Student: Which surface does this antibody Fv cover? The target is UPF0102 protein A3J66_02850, from Candidatus Magasanikbacteria, possibly just one domain of it: MEKQLVGKRGEQAAALFLQQKGYEVVGMNYFVRGGEIDIIAWDLSGGEQTLCFVEVKTRKHQDGSAERATNYLKLKRIFRAARFYCVRERIDTSVTPIRFEHVSVCGAEAGGRFEISHYIIPVD

The starting binder is: VH: QVQLQQSGGGLVQPGGSMKIFCAASGFNFSDYIMDWVRQSPEKGLEWVAEIYDKLFDLETYYAESVKGRFTITRDDSKSRMSLQMNSLRAEDTGIYYCSGDYDIYNYWGQGTTVTVSS VL: DIQLTQTPLSLPVSLGDQASISCRSSQSLSSYYSGSPLHWYLQKPGQSPKLLIYKASERESGVPDRFSGSGSGTDFTLKISSVEAEDLGVYFCSQFRSGLTFGGGTKLEIK

The predicted pose of the binder on its target:
């Protein structure tokens, strides 16, 4: 119960953080058969619009080792859902830049602040 | 123009074996998670088995009621999957459908009747 | 496993009536921006199920606009604004958030 509520608030905090960085959020909790994406957003902060598929992790403290093991299986699910999204939304991936990203939301909500880390997930 | 064409089926004695088939056309079969779903008057629609695509290493999953007796396989080069059913029981009687699920489309075969009776 | 409970089991109607069919999920199927992972099917006698509504509210191509789906979380509804003879049969909901499971069906039939 508490972890699920923290996770939902963590995803909302991640979405707000991305919006403040100039992203336009177009999807959250996107589910397809065999795939899922926490946040789908356009990065409008630079010159060329980039479609971003974002994984969100919510934690009370940082721990990178367990995250790496879980991320491999989660990445397979994200890639599948991203492909379905692009087909459905008629995104031509040969001309539209695509990026996969990670947002880590860490800390308790006491004081109303989360510690947020944001980075690009390297593919290939 | 998407089609799932089923074949096989029929009457088999309890304890017997049978293999049923599903051939796909009109879509990229290798991208799909494929399922067998059966239908009987007693239980309605009941999921039987699932085989994932290559991204998930062709992993397979089975309903507890068929685990160890049924084997789902696929051949992406021929756009075909099959269900090998061993040690058949009367409660396995039903209409078996193959189904492919892609994001916004869900395709079903025409159904194959399997009857397990003495 | 996520259980889907449909009501009613049988729905007698006259042609031209509204019809409303309920599907309740044992676990939430919520989504903010994408549709819930719940589909509606119609199975006519002697046929396989045919997709009507995907992701709770989206009509499949060729499905008349008298069909509509709604709901979120645990409660979902299929409505038919004016029942026609071709709409008779058994309606199923299904979910794909966790495994693939089906509701027990609702038979739409003439009074």
């Amino acid at each position: 119960m508490e972890k699920q509520l923290v996770g939902k608030r963590g995803e909302q905090a991640a979405a707000l953080f991305l919006q403040q960085k100039g992203y336009e959020v177009v999807g959250m909790n996107y589910f397809v058969r065999g795939g899922e994406i926490d946040i789908i957003a356009w990065d409008l902060s630079g010159g060329e619009q980039t479609l971003c598929f974002v994984e969100v992790k919510t934690r009370k403290h940082q721990d990178g080792s367990a995250e790496r093991a879980t991320n491999y299986l989660k990445l397979k699910r994200i890639f599948r859902a991203a492909r379905f999204y692009c087909v459905r939304e008629r995104i031509d991936t040969s001309v539209t830049p695509i990026r996969f990203e990670h947002v880590s939301v860490c800390g308790a909500e006491a004081g109303g602040r989360f510690e947020i880390s944001h980075y690009i997930i390297p593919v290939d | 123009q998407v089609q799932l064409q089923q074949s096989g089926g029929g009457l088999v004695q309890p304890g017997g074996s049978m293999k049923i088939f599903c051939a796909a056309s009109g879509f990229n079969f290798s991208d799909y998670i494929m399922d067998w779903v059966r239908q009987s008057p007693e239980k309605g629609l009941e999921w039987v088995a699932e085989i994932y695509d290559k991204l998930f290493d062709l992993e397979t999953y089975y309903a507890e009621s068929v685990k160890g007796r049924f084997t789902i396989t696929r051949d992406d080069s021929k756009s075909r999957m099959s269900l090998q059913m061993n040690s058949l029981r009367a409660e396995d009687t039903g209409i078996y459908y193959c189904s492919g699920d892609y994001d916004i489309y869900n395709y079903w075969g025409q159904g194959t009747t399997v009857t397990v009776s003495s | 496993d996520i259980q889907l409970t449909q009501t009613p089991l049988s729905l007698p109607v006259s042609l031209g009536d509204q019809a409303s069919i309920s599907c309740r999920s044992s676990q939430s199927l919520s989504s903010y921006y994408s549709g819930s992972p719940l589909h509606w099917y119609l199975q006519k006698p002697g046929q396989s199920p045919k997709l009507l509504i995907y992701k709770a509210s989206e009509r499949e191509s060729g499905v008349p606009d008298r069909f509509s789906g709604s709901g979120s979380g645990t409660d979902f509804t299929l409505k038919i604004s004016s029942v026609e003879a071709e709409d008779l049969g058994v309606y199923f909901c299904s979910q794909f958030r966790s495994g693939l499971t089906f509701g027990g069906g609702t038979k739409l039939e003439i009074k």

Tutor: The site spans the target's strands and loops around V26 to E36, and a helical face from about L73 to R88. Structures and effects on binding are all computational calls from a prediction model, with nothing measured. Numbering runs sequentially along each chain, with binder residues marked VH or VL. Each candidate is compared with the template, the best design so far.

Student: Is VL F96Q, in CDR-L3, deleterious to binding?

Tutor: Yes, it is predicted to be deleterious. Neither the starting design nor this candidate is placed reliably on the target, so contacts cannot explain the cost of trading an aromatic ring for a polar amide. F96 stays.

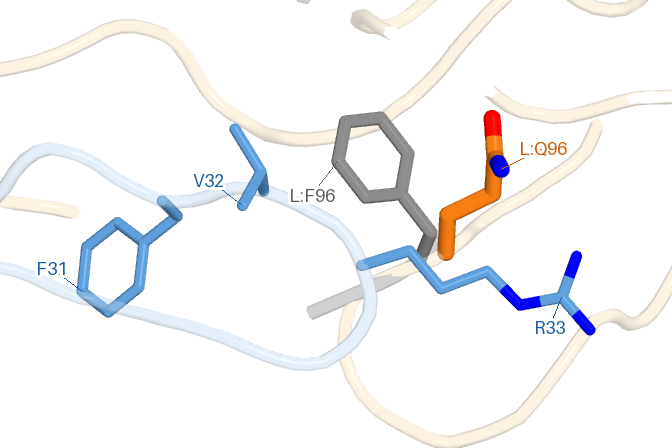
VL F96Q beside target F31, V32 and R33, with the old side chain gray, the new one orange and target residues blue. Here and below, any dashes link polar atoms that lie close in one sampled model; the text goes by what most predictions agree on, which may be fewer bonds.

Student: Tell me if VH E50R, in CDR-H2, compromises binding.

Tutor: Yes, predicted binding is compromised, and E50 stays. The pose is uncertain before and after. A positive charge may suit this arginine-rich site less than a negative one, but that is only an inference.

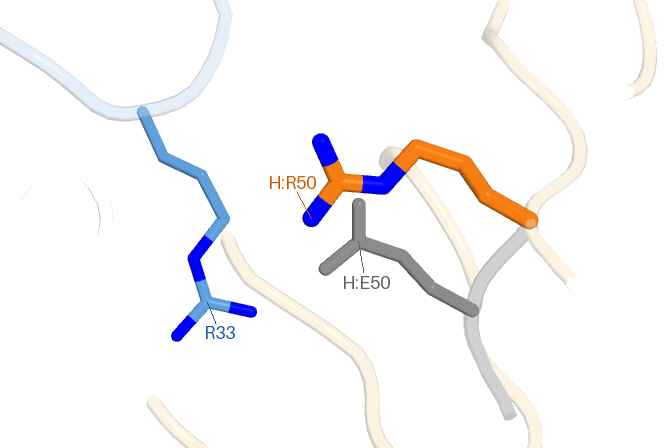
VH E50R with target R33.

Student: How would you characterise the impact of VH L58Y, also in CDR-H2, on the bound state?

Tutor: The modelled bound state is essentially unaltered. With either leucine or the larger tyrosine there is no dependable pose to interpret. The template keeps L58.

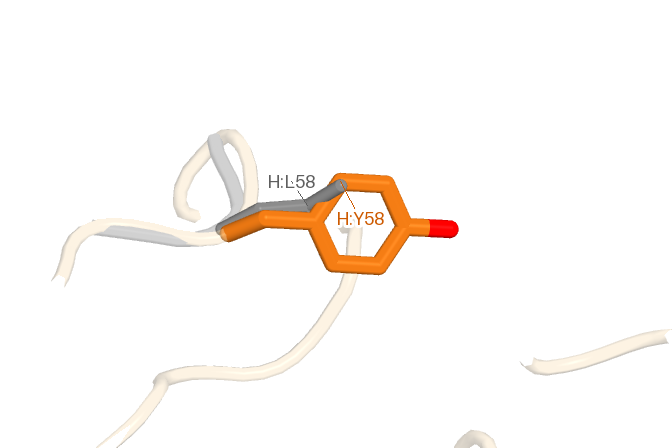
VH L58Y, with the old binder laid onto the new pose and no target residue close enough to draw.

Student: Is the interaction likely to be reinforced by VL S30Q, in CDR-L1?

Tutor: Yes, it is predicted to be reinforced, and this candidate becomes the template. A credible pose emerges where there was none. The longer glutamine only grazes target F31, though, so its own contact hardly explains the gain.

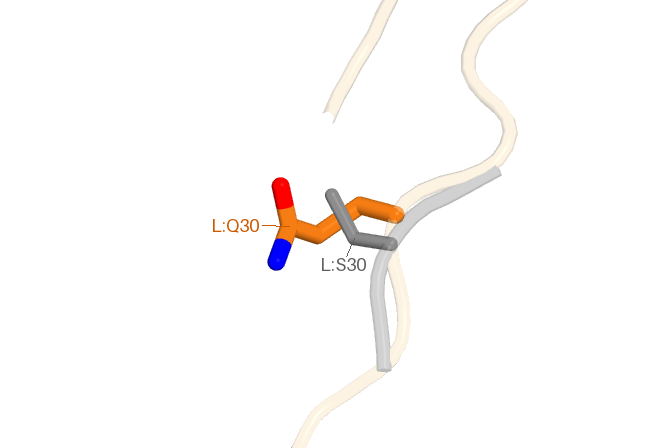
VL S30Q, with the old binder laid onto the new pose and no target residue near enough to show.

Student: Does VH D31E, in CDR-H1, weaken or strengthen the binder's grip?

Tutor: Neither, the computed grip is essentially unchanged. The aspartate forms a salt bridge with target R83, while the longer glutamate gives that up and just brushes R80. That bridge therefore seems dispensable. The template keeps D31.

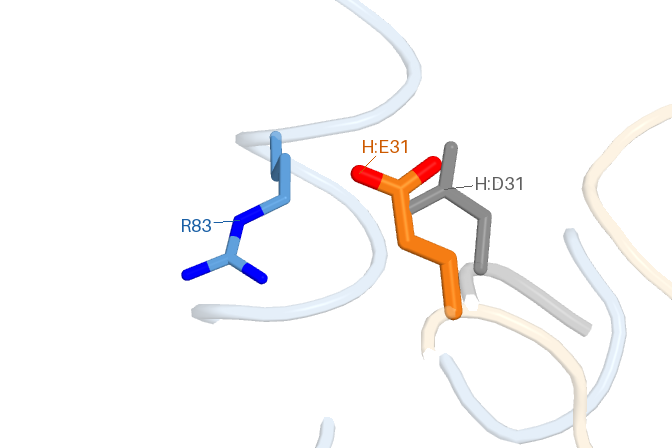
VH D31E with target R83.

Student: Is VL S31F, in CDR-L1, deleterious?

Tutor: Yes, the prediction is that it harms binding. The serine hydrogen-bonds to the backbone of target N29 and rests against F31. With phenylalanine, the pose becomes uncertain. The ring cannot make that hydrogen bond and may be too bulky so near the target's backbone. S31 stays.

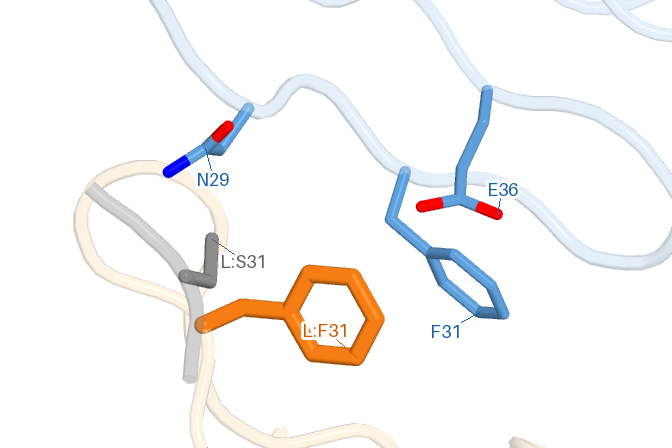
VL S31F with target N29, F31 and E36.

Student: Tell me if VL R97L, in CDR-L3, compromises binding.

Tutor: Yes, predicted binding is severely compromised. The arginine lies against target F31 and forms a salt bridge with E36, and the leucine candidate has no reliable pose. Leucine offers a greasy surface but lacks the reach and charge, which probably matter here. R97 stays.

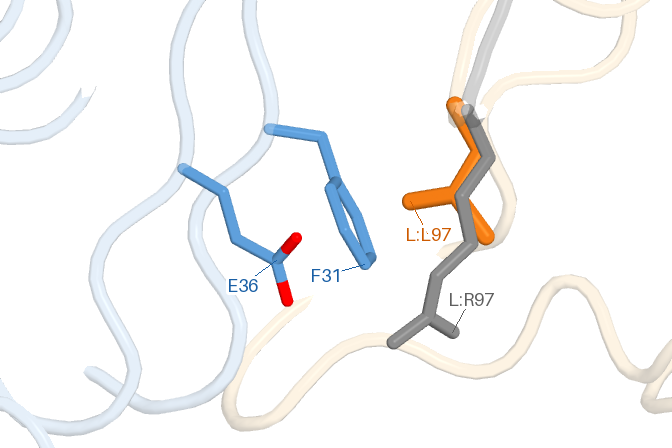
VL R97L laid onto the earlier design's pose, with target F31 and E36.

Student: What is the impact of VL L100Y, also in CDR-L3, on the bound state?

Tutor: The modelled bound state is destabilised. The leucine packs against target R33, whereas with tyrosine the binder cannot be placed with confidence. The space beside that arginine may suit leucine's particular shape. L100 stays.

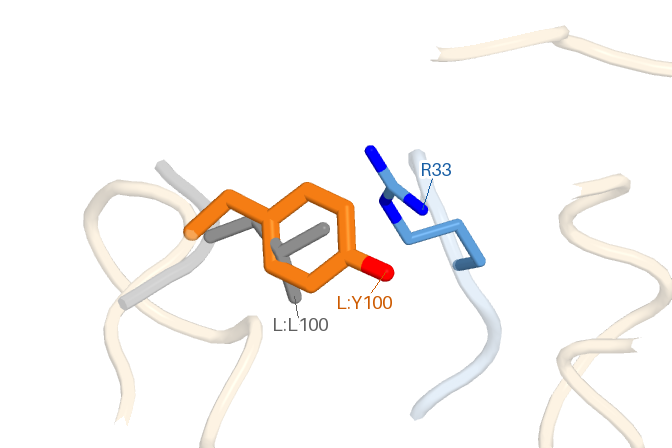
VL L100Y laid onto the earlier design's pose, with target R33.

Student: Is the interaction likely to be reinforced by VL Y33I, in CDR-L1?

Tutor: Yes, the model expects it to be reinforced, and this is the new template. The tyrosine makes only glancing contact with target M28, but isoleucine settles against V26, G27 and Y30. A compact, branched hydrophobic side chain apparently fits this strand surface better. Hydrogen bonds also appear from VH D57 to target Y72 and from VL S34 to the backbone of target F31.

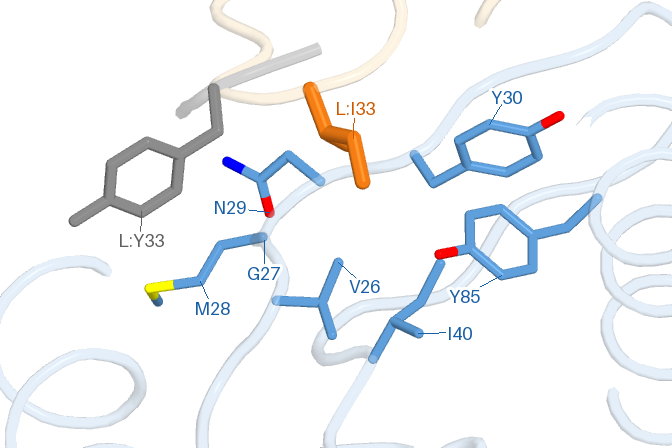
VL Y33I with target V26, G27, M28, N29, Y30, I40 and Y85.

Student: Does VL F96N, in CDR-L3, weaken or strengthen the grip?

Tutor: It greatly weakens the predicted grip. In this template the phenylalanine packs against target V32 and R33, and with asparagine no trustworthy pose remains. Both amides tried here fare worse, which suggests the position needs the ring's broad nonpolar face. F96 stays.

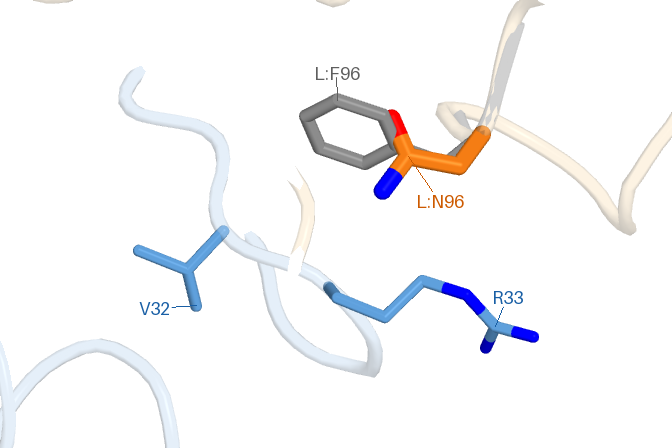
VL F96N laid onto the earlier design's pose, with target V32 and R33.

Student: Is VL L100I, in CDR-L3, deleterious?

Tutor: Yes, it is computed to be strongly deleterious. The leucine now only skims target R33, yet its isomer leaves the pose uncertain. So light a contact does not explain the loss. Since tyrosine also fares worse, leucine's shape may help to support the loop. L100 stays.

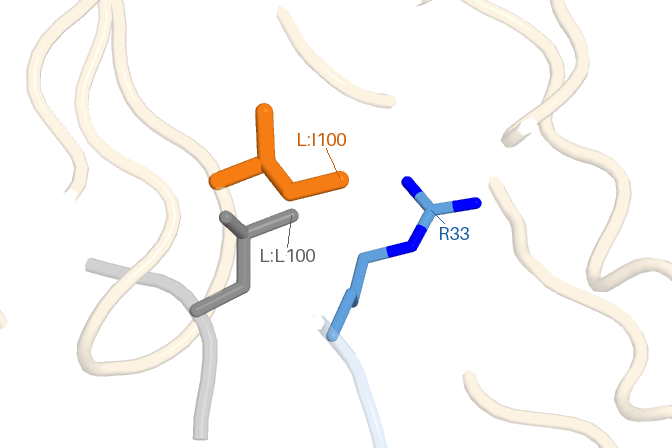
VL L100I with target R33.

Student: Tell me if VL L29R, in CDR-L1, compromises binding.

Tutor: Yes, modelled binding is badly compromised. The leucine has only marginal contact with target F31, but the arginine candidate has no convincing pose. This position often anchors CDR-L1 in the antibody's core, so a long charged side chain could disturb the loop. L29 stays.

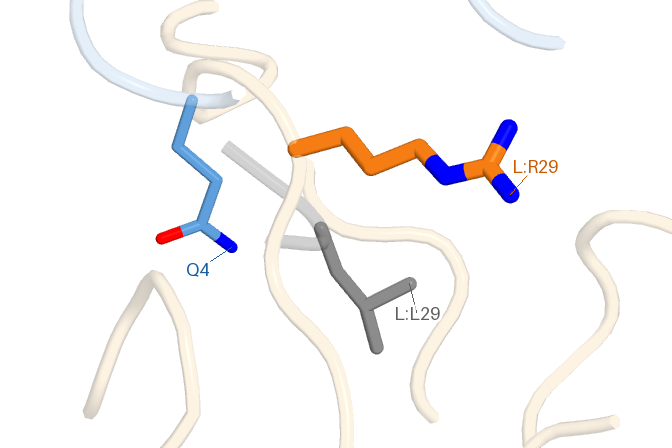
VL L29R laid onto the earlier design's pose, with target Q4.

Student: How would you characterise the impact of VH I33D, in CDR-H1?

Tutor: The predicted bound state is greatly destabilised. The isoleucine packs against target R33 and R80, and with aspartate the pose is no longer reliable. An acid near arginines sounds attractive, but arginine also has a hydrocarbon stem, and nonpolar packing is probably what this spot requires. VH I33 stays.

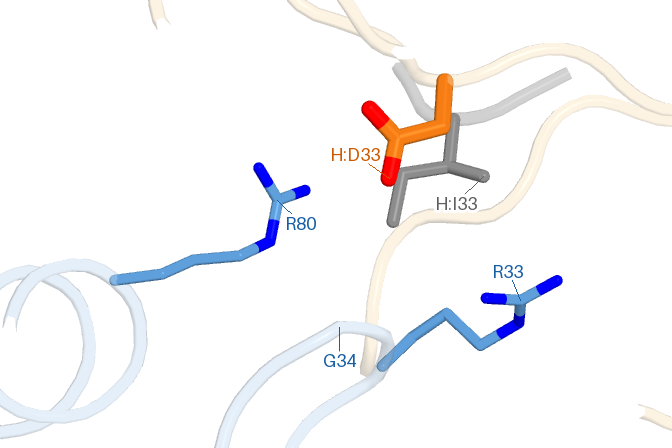
VH I33D laid onto the earlier design's pose, with target R33, G34 and R80.

Student: Is the interaction likely to be reinforced by VH D101E, in CDR-H3?

Tutor: No, the prediction leaves it about as it is. Both acids pack against target R33 and form a salt bridge with it, so the extra length seems tolerated. The hydrogen bond from VH D57 to target Y72 disappears at no evident cost. The template keeps D101.

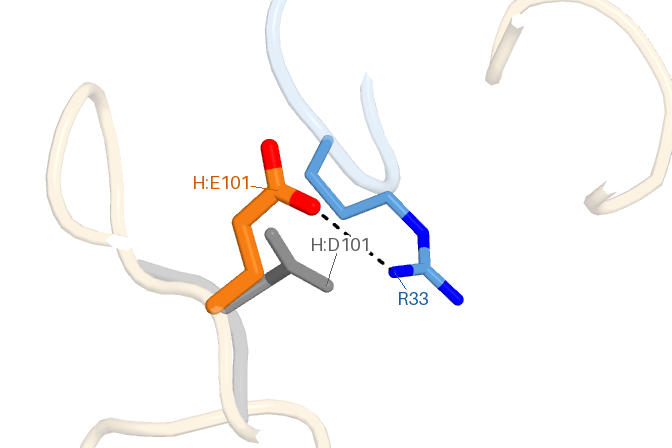
VH D101E with target R33.

Student: Does VL I33E, in CDR-L1, weaken or strengthen the grip?

Tutor: It sharply weakens the computed grip. Isoleucine covers target V26, G27 and Y30, while glutamate retains only G27. Further away, VH D57 loses its hydrogen bond to Y72, VH D103 its salt bridge with R88, and VL R97 a backbone hydrogen bond with R77. A charge on this largely nonpolar patch seems to unsettle the wider interface. VL I33 stays.

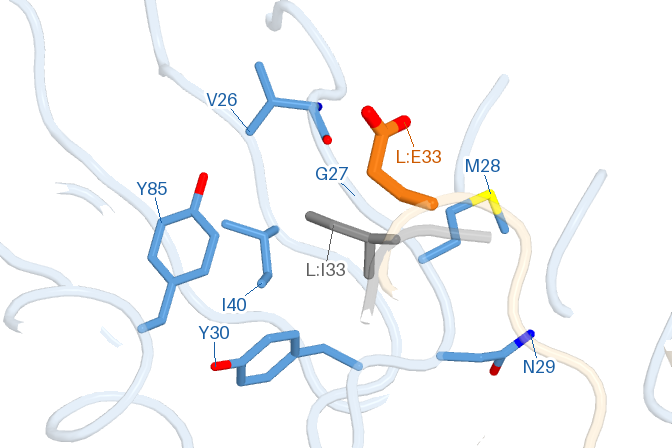
VL I33E with target V26, G27, M28, N29, Y30, I40 and Y85.

Student: Is VL S34G, in CDR-L1, deleterious?

Tutor: No, it is predicted to be advantageous, and it becomes the template. The serine packs against target Y30 and hydrogen-bonds to the backbone of F31, whereas glycine merely brushes Y30. The bond from VH D57 to Y72 also goes, but VL I33 gains packing against target M28. Glycine's small size and flexibility may let its neighbour seat more fully, outweighing those losses.

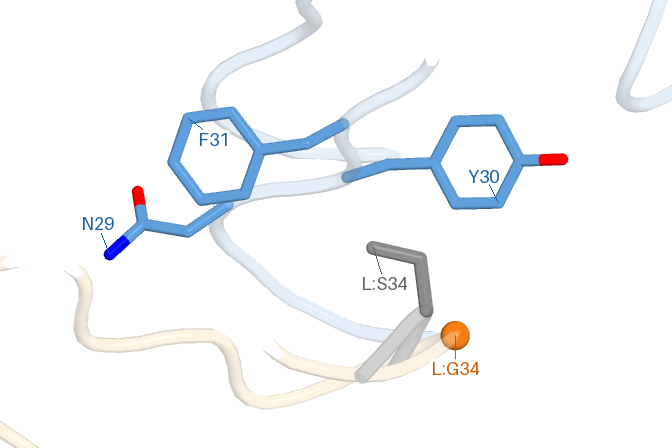
VL S34G with target N29, Y30 and F31.

Student: Which design is best overall?

Tutor: The one carrying VL S30Q, Y33I and S34G, all in CDR-L1: VH: QVQLQQSGGGLVQPGGSMKIFCAASGFNFSDYIMDWVRQSPEKGLEWVAEIYDKLFDLETYYAESVKGRFTITRDDSKSRMSLQMNSLRAEDTGIYYCSGDYDIYNYWGQGTTVTVSS VL: DIQLTQTPLSLPVSLGDQASISCRSSQSLQSYIGGSPLHWYLQKPGQSPKLLIYKASERESGVPDRFSGSGSGTDFTLKISSVEAEDLGVYFCSQFRSGLTFGGGTKLEIK

Its predicted binding is far better than that of the starting design, although confidence in the modelled interface is only moderate.

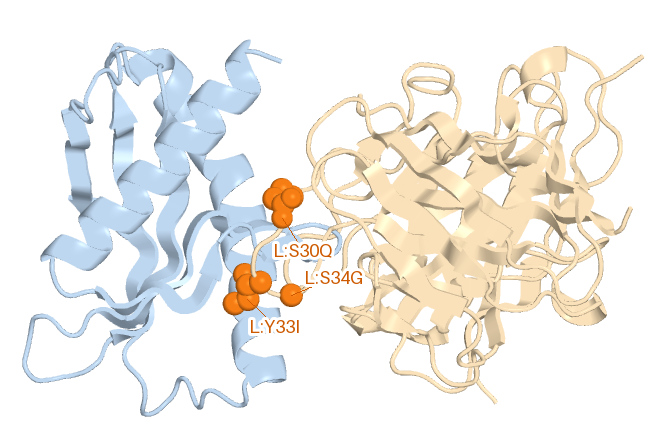
The final complex, with the target pale blue, the binder pale orange and side chains that differ from the start as orange spheres.

Student: What does this target want from a binder?

Tutor: Along the strands, the predictions favor nonpolar packing and backbone hydrogen bonds. VL I33 covers target V26, G27, M28, Y30 and Y85, with glycine preferred next to it. VL Q30 and the small, polar S31 hydrogen-bond with target N29, and VL Y32 pairs backbone to backbone with M28. The aromatic VL F96 lies across target F31, V32 and R33. VL R97 also packs on F31, though its earlier bridge to E36 is absent from the final model.

At the basic residues, they favor acids alongside hydrophobic packing. VH D35, E50 and D101 form salt bridges with target R33, and glutamate serves about equally at 101. VH D53 pairs with R80, D57 and E59 with K76, and D103 with R88. VH I33 packs against R33 and R80, F56 against K76 and R80, and Y102 against F84. Many of these positions are unedited, so their individual worth is unknown.

The predictions argue against acids at position 33 of either chain, amides at VL 96, a bulky ring at VL 31, leucine at VL 97, and arginine at VH 50 or VL 29. They also favor keeping VL L100, where even the swap to isoleucine is costly.